# Designing a nanobody against a Flavobacterium DUF4833 protein

The target is a DUF4833 domain-containing protein from Flavobacterium.

Target sequence: MAQKDCNAYRNGKFKLVDAASKTTYLIERKGKLQTESIVGTSDKLDFIVNWIDDCTYSLTPTPKTQEFLKSDLVVYTKIIGINAKELVLVTYIKDVPNSEIEMKVQIID

Starting nanobody, numbered sequentially along the chain: QVQLQESGGGLVQAGGSLRLSCAASGTSGPINAMGWYRQAPGKEREFVATINSSGRTEYADSVKGRFTISRDNAKNTVYLQMNSLKPEDTAVYYCAVIELTRRPPLYPELYWGQGTQVTVSS

Predicted starting complex, target first:
């Protein structure tokens, strides 16, 4: 049995704490929708989720999110690590070398 | 919004050298990576070279050993030193920049310059 079972996290709730800004981000992935928000605000950003393989998905901003971000860029995310408390993610832009950004998100259940 | 200004293009004889520069302004967050792409007439834009904030570089096979990428973080400027130029290097060279925004999660933004022409005559 592989230690990494990405299918268990096709849906879920996650938290990212940015120490520099002291901002906590909430991420909810459910079906084909990922909603990202900041704790303490009413702002929400929606992305369309498309799974490329078991551990890799793309995020396409909805039209409303595109207007807020001033961007229609599709970002890819790969789950590269899983433990009981967190996922290790790498985000990147397809076919753009050196676009990879690693981050850790806490699993909320 | 990030704006990119390329310079240093021009006409050069085969075997010659050129140095391209690209300055980024209007940034709202850290610049993760800077790089160069090129597009010859009738062809798709192709990757040339990239350098990230920690200095990691990557080059297309066709330019390895001839081109060197570098950056000046204080000026938000990337450079491409192009040596031993060949006619097949003729193209419009585009600067590309990846900026990290402070939006959840940290969502990268990709920006392109307007391009600078490089022409290598035989």
């Amino acid at each position: 049995m592989a230690q990494k079972d990405c299918n268990a996290y096709r849906n879920g709730k996650f938290k990212l704490v940015d120490a520099a800004s002291k901002t906590t981000y909430l991420i909810e992935r459910k079906g084909k929708l990922q909603t990202e928000s900041i704790v303490g605000t009413s702002d929400k950003l929606d992305f369309i989720v498309n799974w490329i393989d078991d551990c890799t998905y793309s995020l396409t901003p909805t039209p409303k999110t595109q207007e807020f971000l001033k961007s229609d860029l599709v970002v890819y995310t790969k789950i590269i690590g899983i433990n009981a408390k967190e996922l290790v993610l790498v985000t990147y832009i397809k076919d753009v070398p050196n676009s990879e950004i690693e981050m850790k998100v806490q699993i909320i259940d | 919004q990030v704006q990119l200004q390329e310079s240093g293009g021009g006409l050069v004889q085969a075997g010659g050298s050129l140095r391209l520069s690209c300055a980024a302004s209007g940034t709202s967050g850290p610049i993760n990576a800077m790089g160069w792409y090129r597009q010859a007439p009738g062809k798709e834009r192709e990757f040339v070279a990239t350098i990230n904030s920690s200095g990691r570089t990557e080059y297309a096979d066709s330019v390895k050993g001839r081109f060197t990428i570098s950056r000046d973080n204080a000026k938000n400027t990337v450079y491409l030193q192009m040596n031993s130029l060949k006619p097949e290097d003729t193209a419009v060279y585009y600067c590309a920049v990846i900026e990290l925004t402070r939006r959840p999660p940290l969502y990268p933004e990709l920006y392109w310059g307007q391009g600078t022409q490089v022409t290598v005559s035989s």

Every structure and binding outcome described here is computed rather than measured.

## CDR3 and the target's strands

Step 1. The binder's Leu110 rests against the target's Ile93. What does Leu110Thr do?

Prediction: The edit is computed to be unfavorable, so the starting design stays. Threonine only grazes Ile93, and the binder's Tyr107 loses its contact with the target's Phe47. A shorter, more polar side chain probably covers this hydrophobic spot less well.

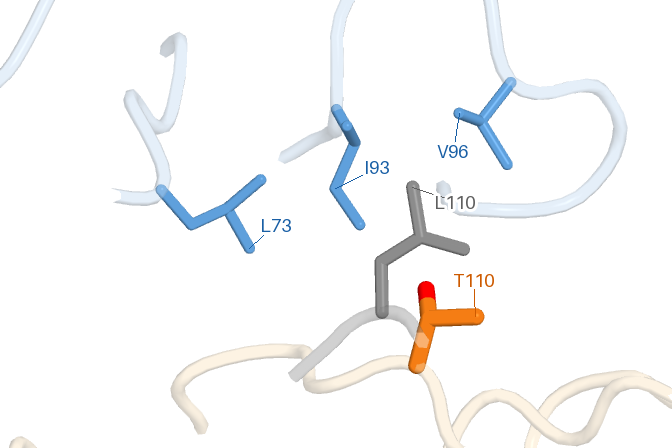
Leu110Thr near the target's Leu73, Ile93 and Val96, with the old side chain gray, the new one orange and target residues blue. These views use one predicted model apiece and draw its polar contacts as dashes; the text goes by what most predictions agree on, which may be fewer bonds.

Step 2. The binder's Leu100 lies against the target's Ile101. How does Leu100Tyr fare?

Prediction: It outperforms the start in silico and becomes the best design so far. Tyrosine keeps the Ile101 contact and hydrogen-bonds to the backbone of the target's Ser99, while the binder's Tyr107 gains packing and a hydrogen bond with the target's Ser71. Either the ring or its hydroxyl could be responsible.

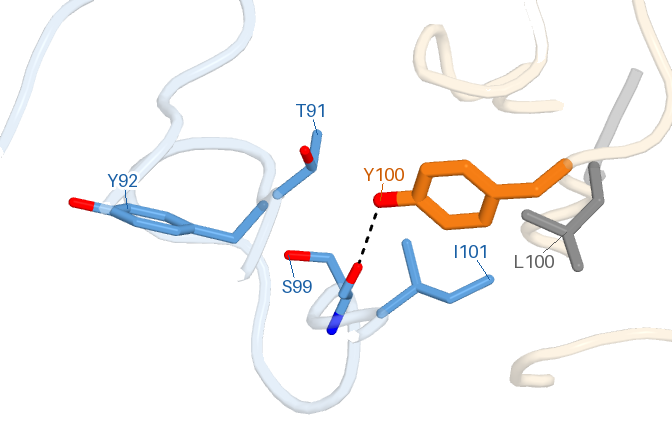
Leu100Tyr with the target's Thr91, Ser99 and Ile101.

Step 3. The binder's Tyr100 now touches both Ile101 and the Ser99 backbone on the target. What follows from Tyr100Trp?

Prediction: The swap is predicted to be tolerated, without gain, and tyrosine stays. Tryptophan keeps the Ile101 contact but loses the hydrogen bond, suggesting that a broad aromatic surface matters more here than the hydroxyl.

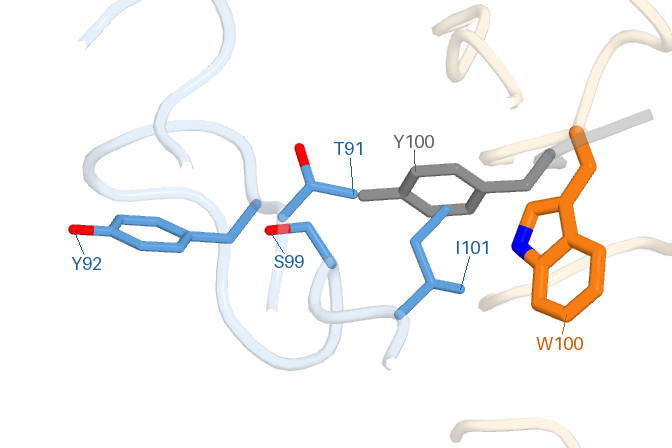
Tyr100Trp with the target's Thr91, Ser99 and Ile101.

Step 4. The binder's Pro105 sits against the target's Leu16 and Tyr25. What happens with Pro105Val?

Prediction: By the model, the variant is about as likely to bind, and proline is retained. Valine leans on the target's Glu36 instead, so one contact may be making up for the others.

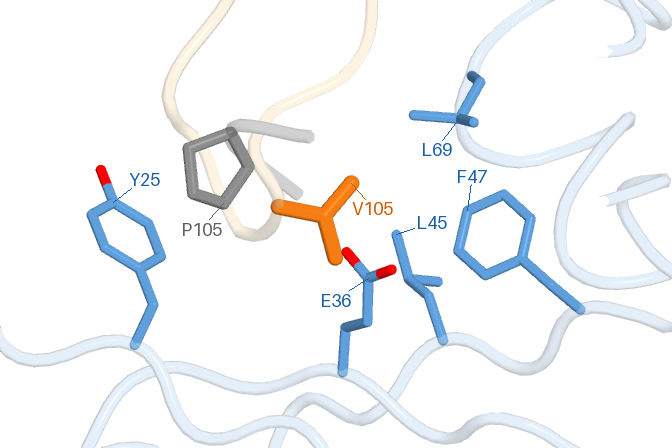
Pro105Val, with the old binder laid onto the new pose, near the target's Tyr25, Glu36 and Leu45.

Step 5. Next door, the binder's Pro104 touches the target's Glu36, Leu45 and Phe47. How does Pro104Asn compare?

Prediction: The edit is computed to be neutral and is not carried forward. Asparagine keeps only the Leu45 contact. Elsewhere, the binder's Ile98 meets the target's Ile93, while the binder's Tyr107 stops packing against Ser71. Proline's wider packing appears dispensable.

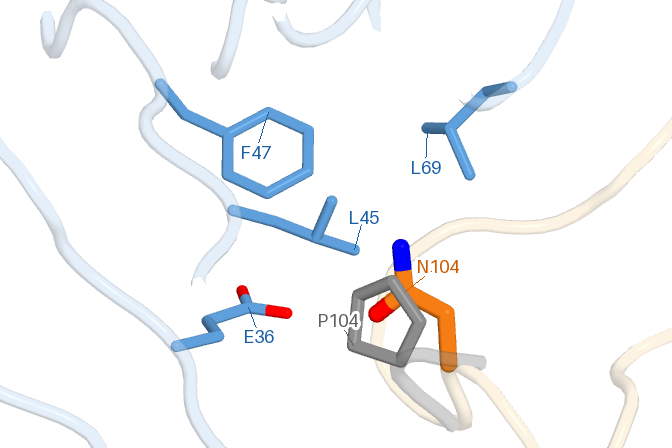
Pro104Asn among the target's Glu36, Leu45 and Phe47.

## CDR1, CDR2 and the target loop around Asn98

Step 6. In CDR2, the binder's Thr50 nestles against the target's Pro97 and Asn98. What is the effect of Thr50Glu?

Prediction: It is predicted to be severely damaging and is dropped. The model can no longer place the binder with confidence, so new contacts cannot be read. A longer, charged side chain plausibly lacks both room and a compensating charge against this loop.

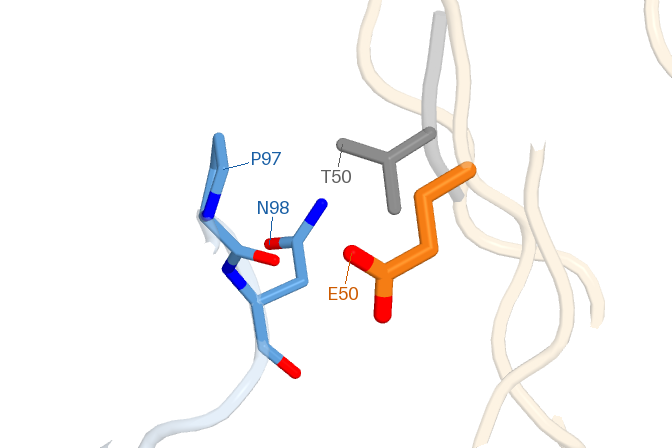
Thr50Glu beside the target's Pro97 and Asn98.

Step 7. In CDR1, the binder's Asn32 only brushes the target's Ile101. What comes of Asn32Gln?

Prediction: The two designs perform alike in silico, so asparagine stays. Glutamine hydrogen-bonds to the backbone of the target's Glu100, and the binder's Pro104 picks up the target's Leu69. The new bond may do little more than replace one with water.

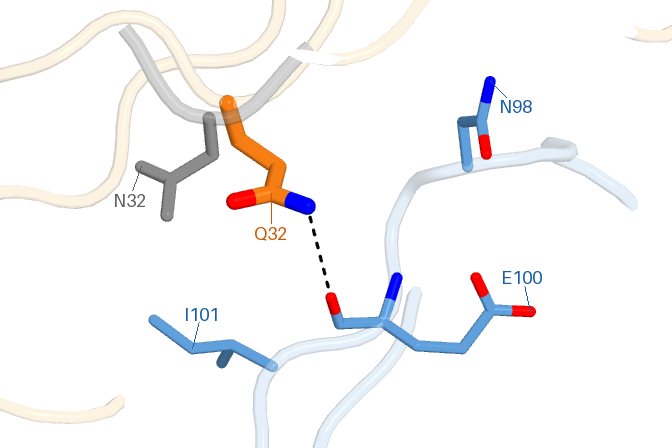
Asn32Gln near the target's Asn98, Glu100 and Ile101.

Step 8. The binder's Arg56, in CDR2, hydrogen-bonds to the target's Asn98 through both its backbone and its side chain. How does Arg56Pro fare?

Prediction: The variant is less likely to bind, by the model, and is set aside. Proline scarcely reaches Asn98. The binder's Asn52 loses its contact with that residue, and Thr50 trades packing against the target's Pro97 for a hydrogen bond to Asn98. Proline has no backbone NH and restricts the chain's shape, either of which could explain the lost backbone bond.

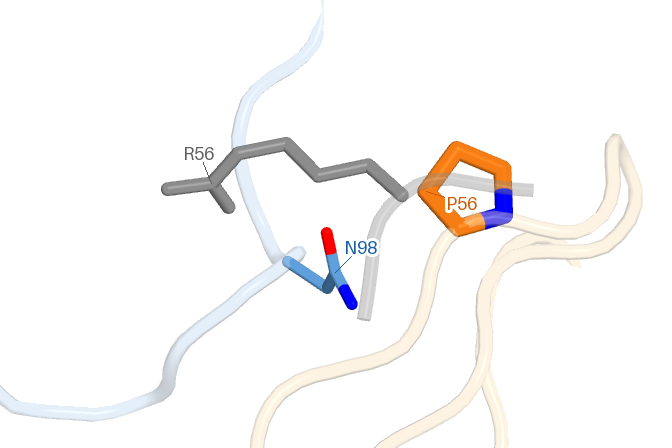
Arg56Pro beside the target's Asn98.

## CDR3 near the target's Glu36 and Ile93

Step 9. The binder's Pro104 still rests on the target's Glu36, Leu45 and Phe47. What does Pro104Ser do?

Prediction: This edit is predicted to be advantageous and joins Tyr100 in the best design so far. Serine gives up the packing and hydrogen-bonds to Glu36. The binder's Asn32 settles against the target's Ile101, although Tyr100 loses its bond to the target's Ser99. A short hydroxyl side chain seems well placed for the carboxylate, whereas asparagine makes no such bond.

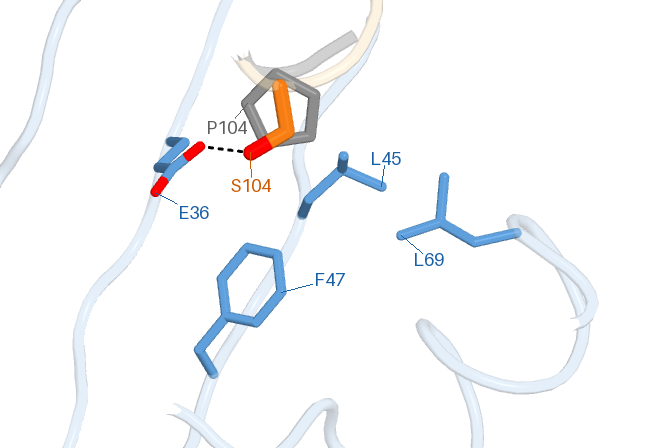
Pro104Ser among the target's Glu36, Leu45 and Phe47.

Step 10. The binder's Leu106 contacts the target's Ile27 and Met103. What happens with Leu106Ser?

Prediction: The change is predicted to be tolerated but no better, so leucine remains. Serine hydrogen-bonds to the target's Gln34 and Glu36, and the binder's Asn32 gains a bond to the target's Asn98 backbone. This site offers both polar and hydrophobic partners, and the new bonds may offset the lost packing.

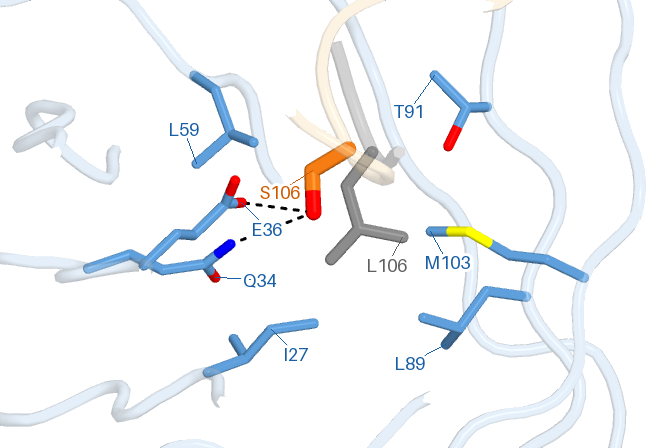
Leu106Ser with the target's Ile27, Gln34, Glu36 and Met103.

Step 11. With the binder's Leu106 still against the target's Ile27 and Met103, how does Leu106Ile compare?

Prediction: It underperforms in silico and is discarded. Isoleucine keeps Ile27 but exchanges Met103 for the target's Thr91. Branching closer to the backbone probably fits less well, with none of serine's hydrogen bonds to compensate.

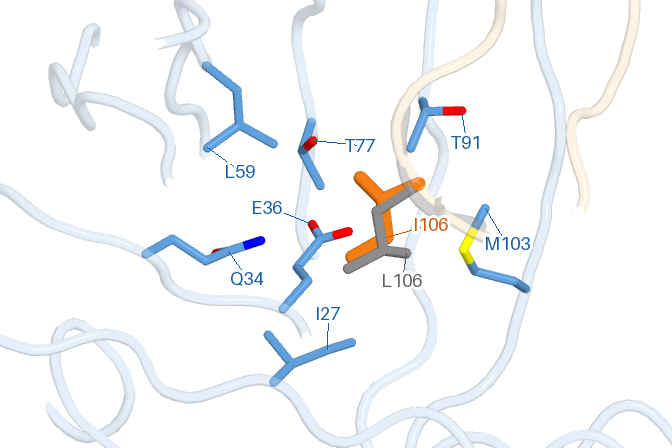
Leu106Ile with the target's Ile27, Thr91 and Met103.

Step 12. At the base of CDR3, the binder's Ile98 touches the target's Ile93 and Ser99. What follows from Ile98Val?

Prediction: The edit is computed to be favorable and enters the best design so far. Valine touches only Ile93, but hydrogen bonds appear elsewhere. The binder's framework Tyr37 bonds to the backbone of the target's Asp95, and the binder's Thr50 bonds to the target's Pro97 backbone and to Asn98, in place of packing against the latter. Removing a little bulk may let the target loop seat more closely.

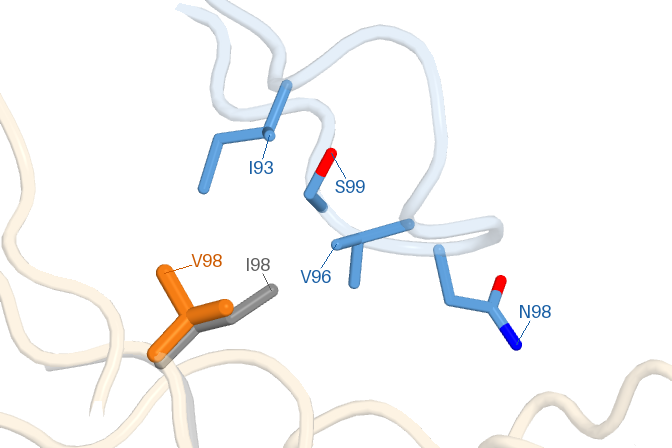
Ile98Val near the target's Ile93, Val96, Asn98 and Ser99.

Step 13. The binder's Val98 now sits against the target's Ile93. What is the effect of Val98Trp?

Prediction: By the model, this design is far less likely to bind, and valine stays. Tryptophan touches the target's Ile93, Val96 and Ser99, and the binder's Arg103 bonds to the target's Phe68 backbone. However, the binder's Tyr37 and Thr50 lose their bonds to the target backbone. The large ring probably wedges the loop out of position despite making more contacts itself.

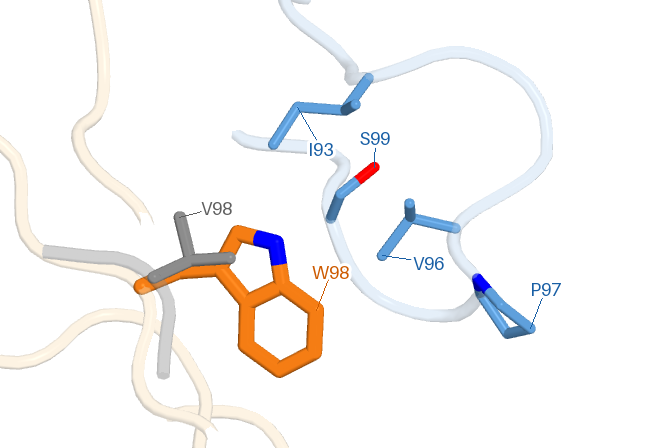
Val98Trp near the target's Ile93, Val96, Pro97 and Ser99.

## CDR2 and CDR1 beside the target's Asn98 and Ile101

Step 14. The binder's Ile51 makes only glancing contact with the target's Asn98. What does Ile51Leu do?

Prediction: It is predicted to be damaging, so isoleucine is kept. Leucine's own contact is just as faint. The binder's Asn32 and Asn52 gain hydrogen bonds to Asn98, but Tyr37 and Thr50 lose theirs to the target loop. The effect is probably indirect, perhaps through a shift in neighboring Thr50.

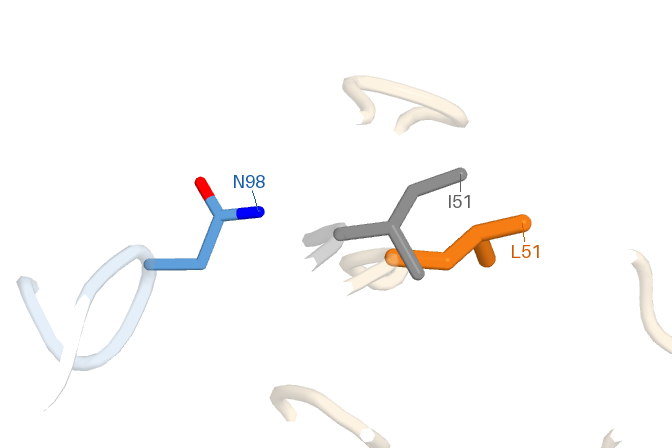
Ile51Leu beside the target's Asn98.

Step 15. In the best design so far, the binder's Arg56 hydrogen-bonds to the target's Asn98 through its backbone alone. How does Arg56Thr fare?

Prediction: The result is essentially unchanged in silico, and arginine stays. Threonine preserves the backbone bond. Taken with the proline variant, this suggests that the main chain matters more here than the side chain.

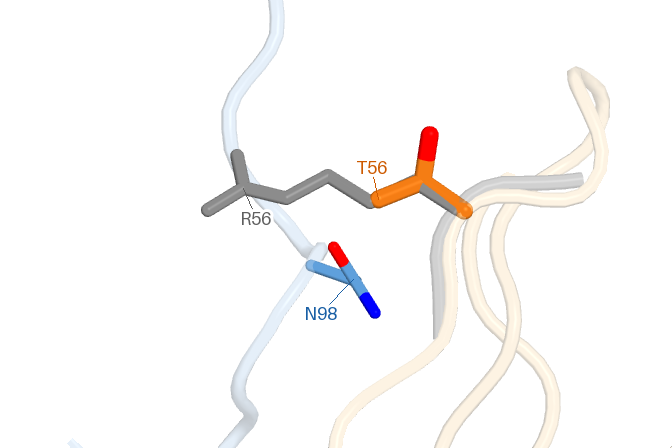
Arg56Thr beside the target's Asn98.

Step 16. The binder's Pro30, in CDR1, has no lasting contact with the target. What comes of Pro30Arg?

Prediction: The variant outperforms the best design so far in silico and replaces it. Arginine only skims the target's Ile101, so the contacts do not explain the gain.

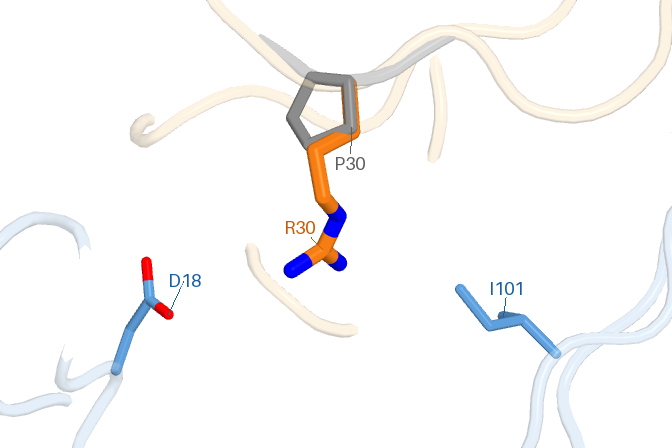
Pro30Arg with the target's Asp18 and Ile101.

## The whole interface

The overall best design carries Pro30Arg, Ile98Val, Leu100Tyr and Pro104Ser. By the model, it is far more likely to bind than the start, and its interface is predicted with confidence.

Final sequence: QVQLQESGGGLVQAGGSLRLSCAASGTSGRINAMGWYRQAPGKEREFVATINSSGRTEYADSVKGRFTISRDNAKNTVYLQMNSLKPEDTAVYYCAVVEYTRRSPLYPELYWGQGTQVTVSS

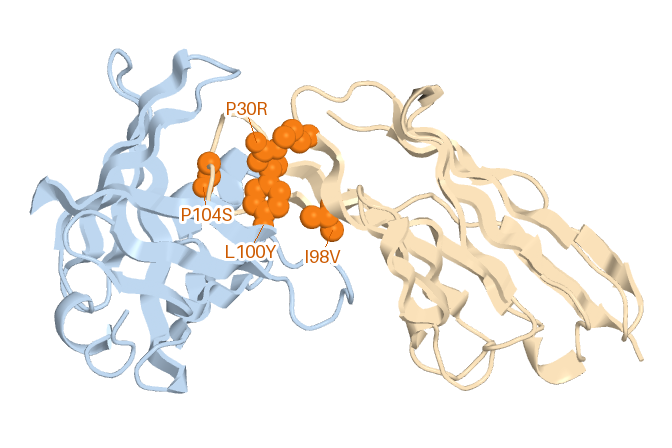
The final complex, with the target pale blue, the binder pale orange and side chains that differ from the start as orange spheres.

Along the target's strands, the predictions favor a largely hydrophobic CDR3 with well-placed polar groups. That means an aromatic residue at binder position 100 against the target's Ile101, serine at 104 for the target's Glu36, and leucine over threonine at 110. Position 106 accepts leucine or serine, but isoleucine is disfavored. The binder's Tyr107 and Pro108, never edited, cover a patch that includes the target's Phe47, Leu69, Val75 and Ile93.

At the target loop from Asp95 to Asn98, the predictions favor a close fit supported by hydrogen bonds from the binder's Tyr37, Thr50 and the backbone of position 56. They prefer compact valine at binder position 98, isoleucine at 51 and, for unclear reasons, arginine at 30. They disfavor proline at 56 and, most strongly, glutamate at 50 or tryptophan at 98, so this loop appears to need room as much as it needs contacts.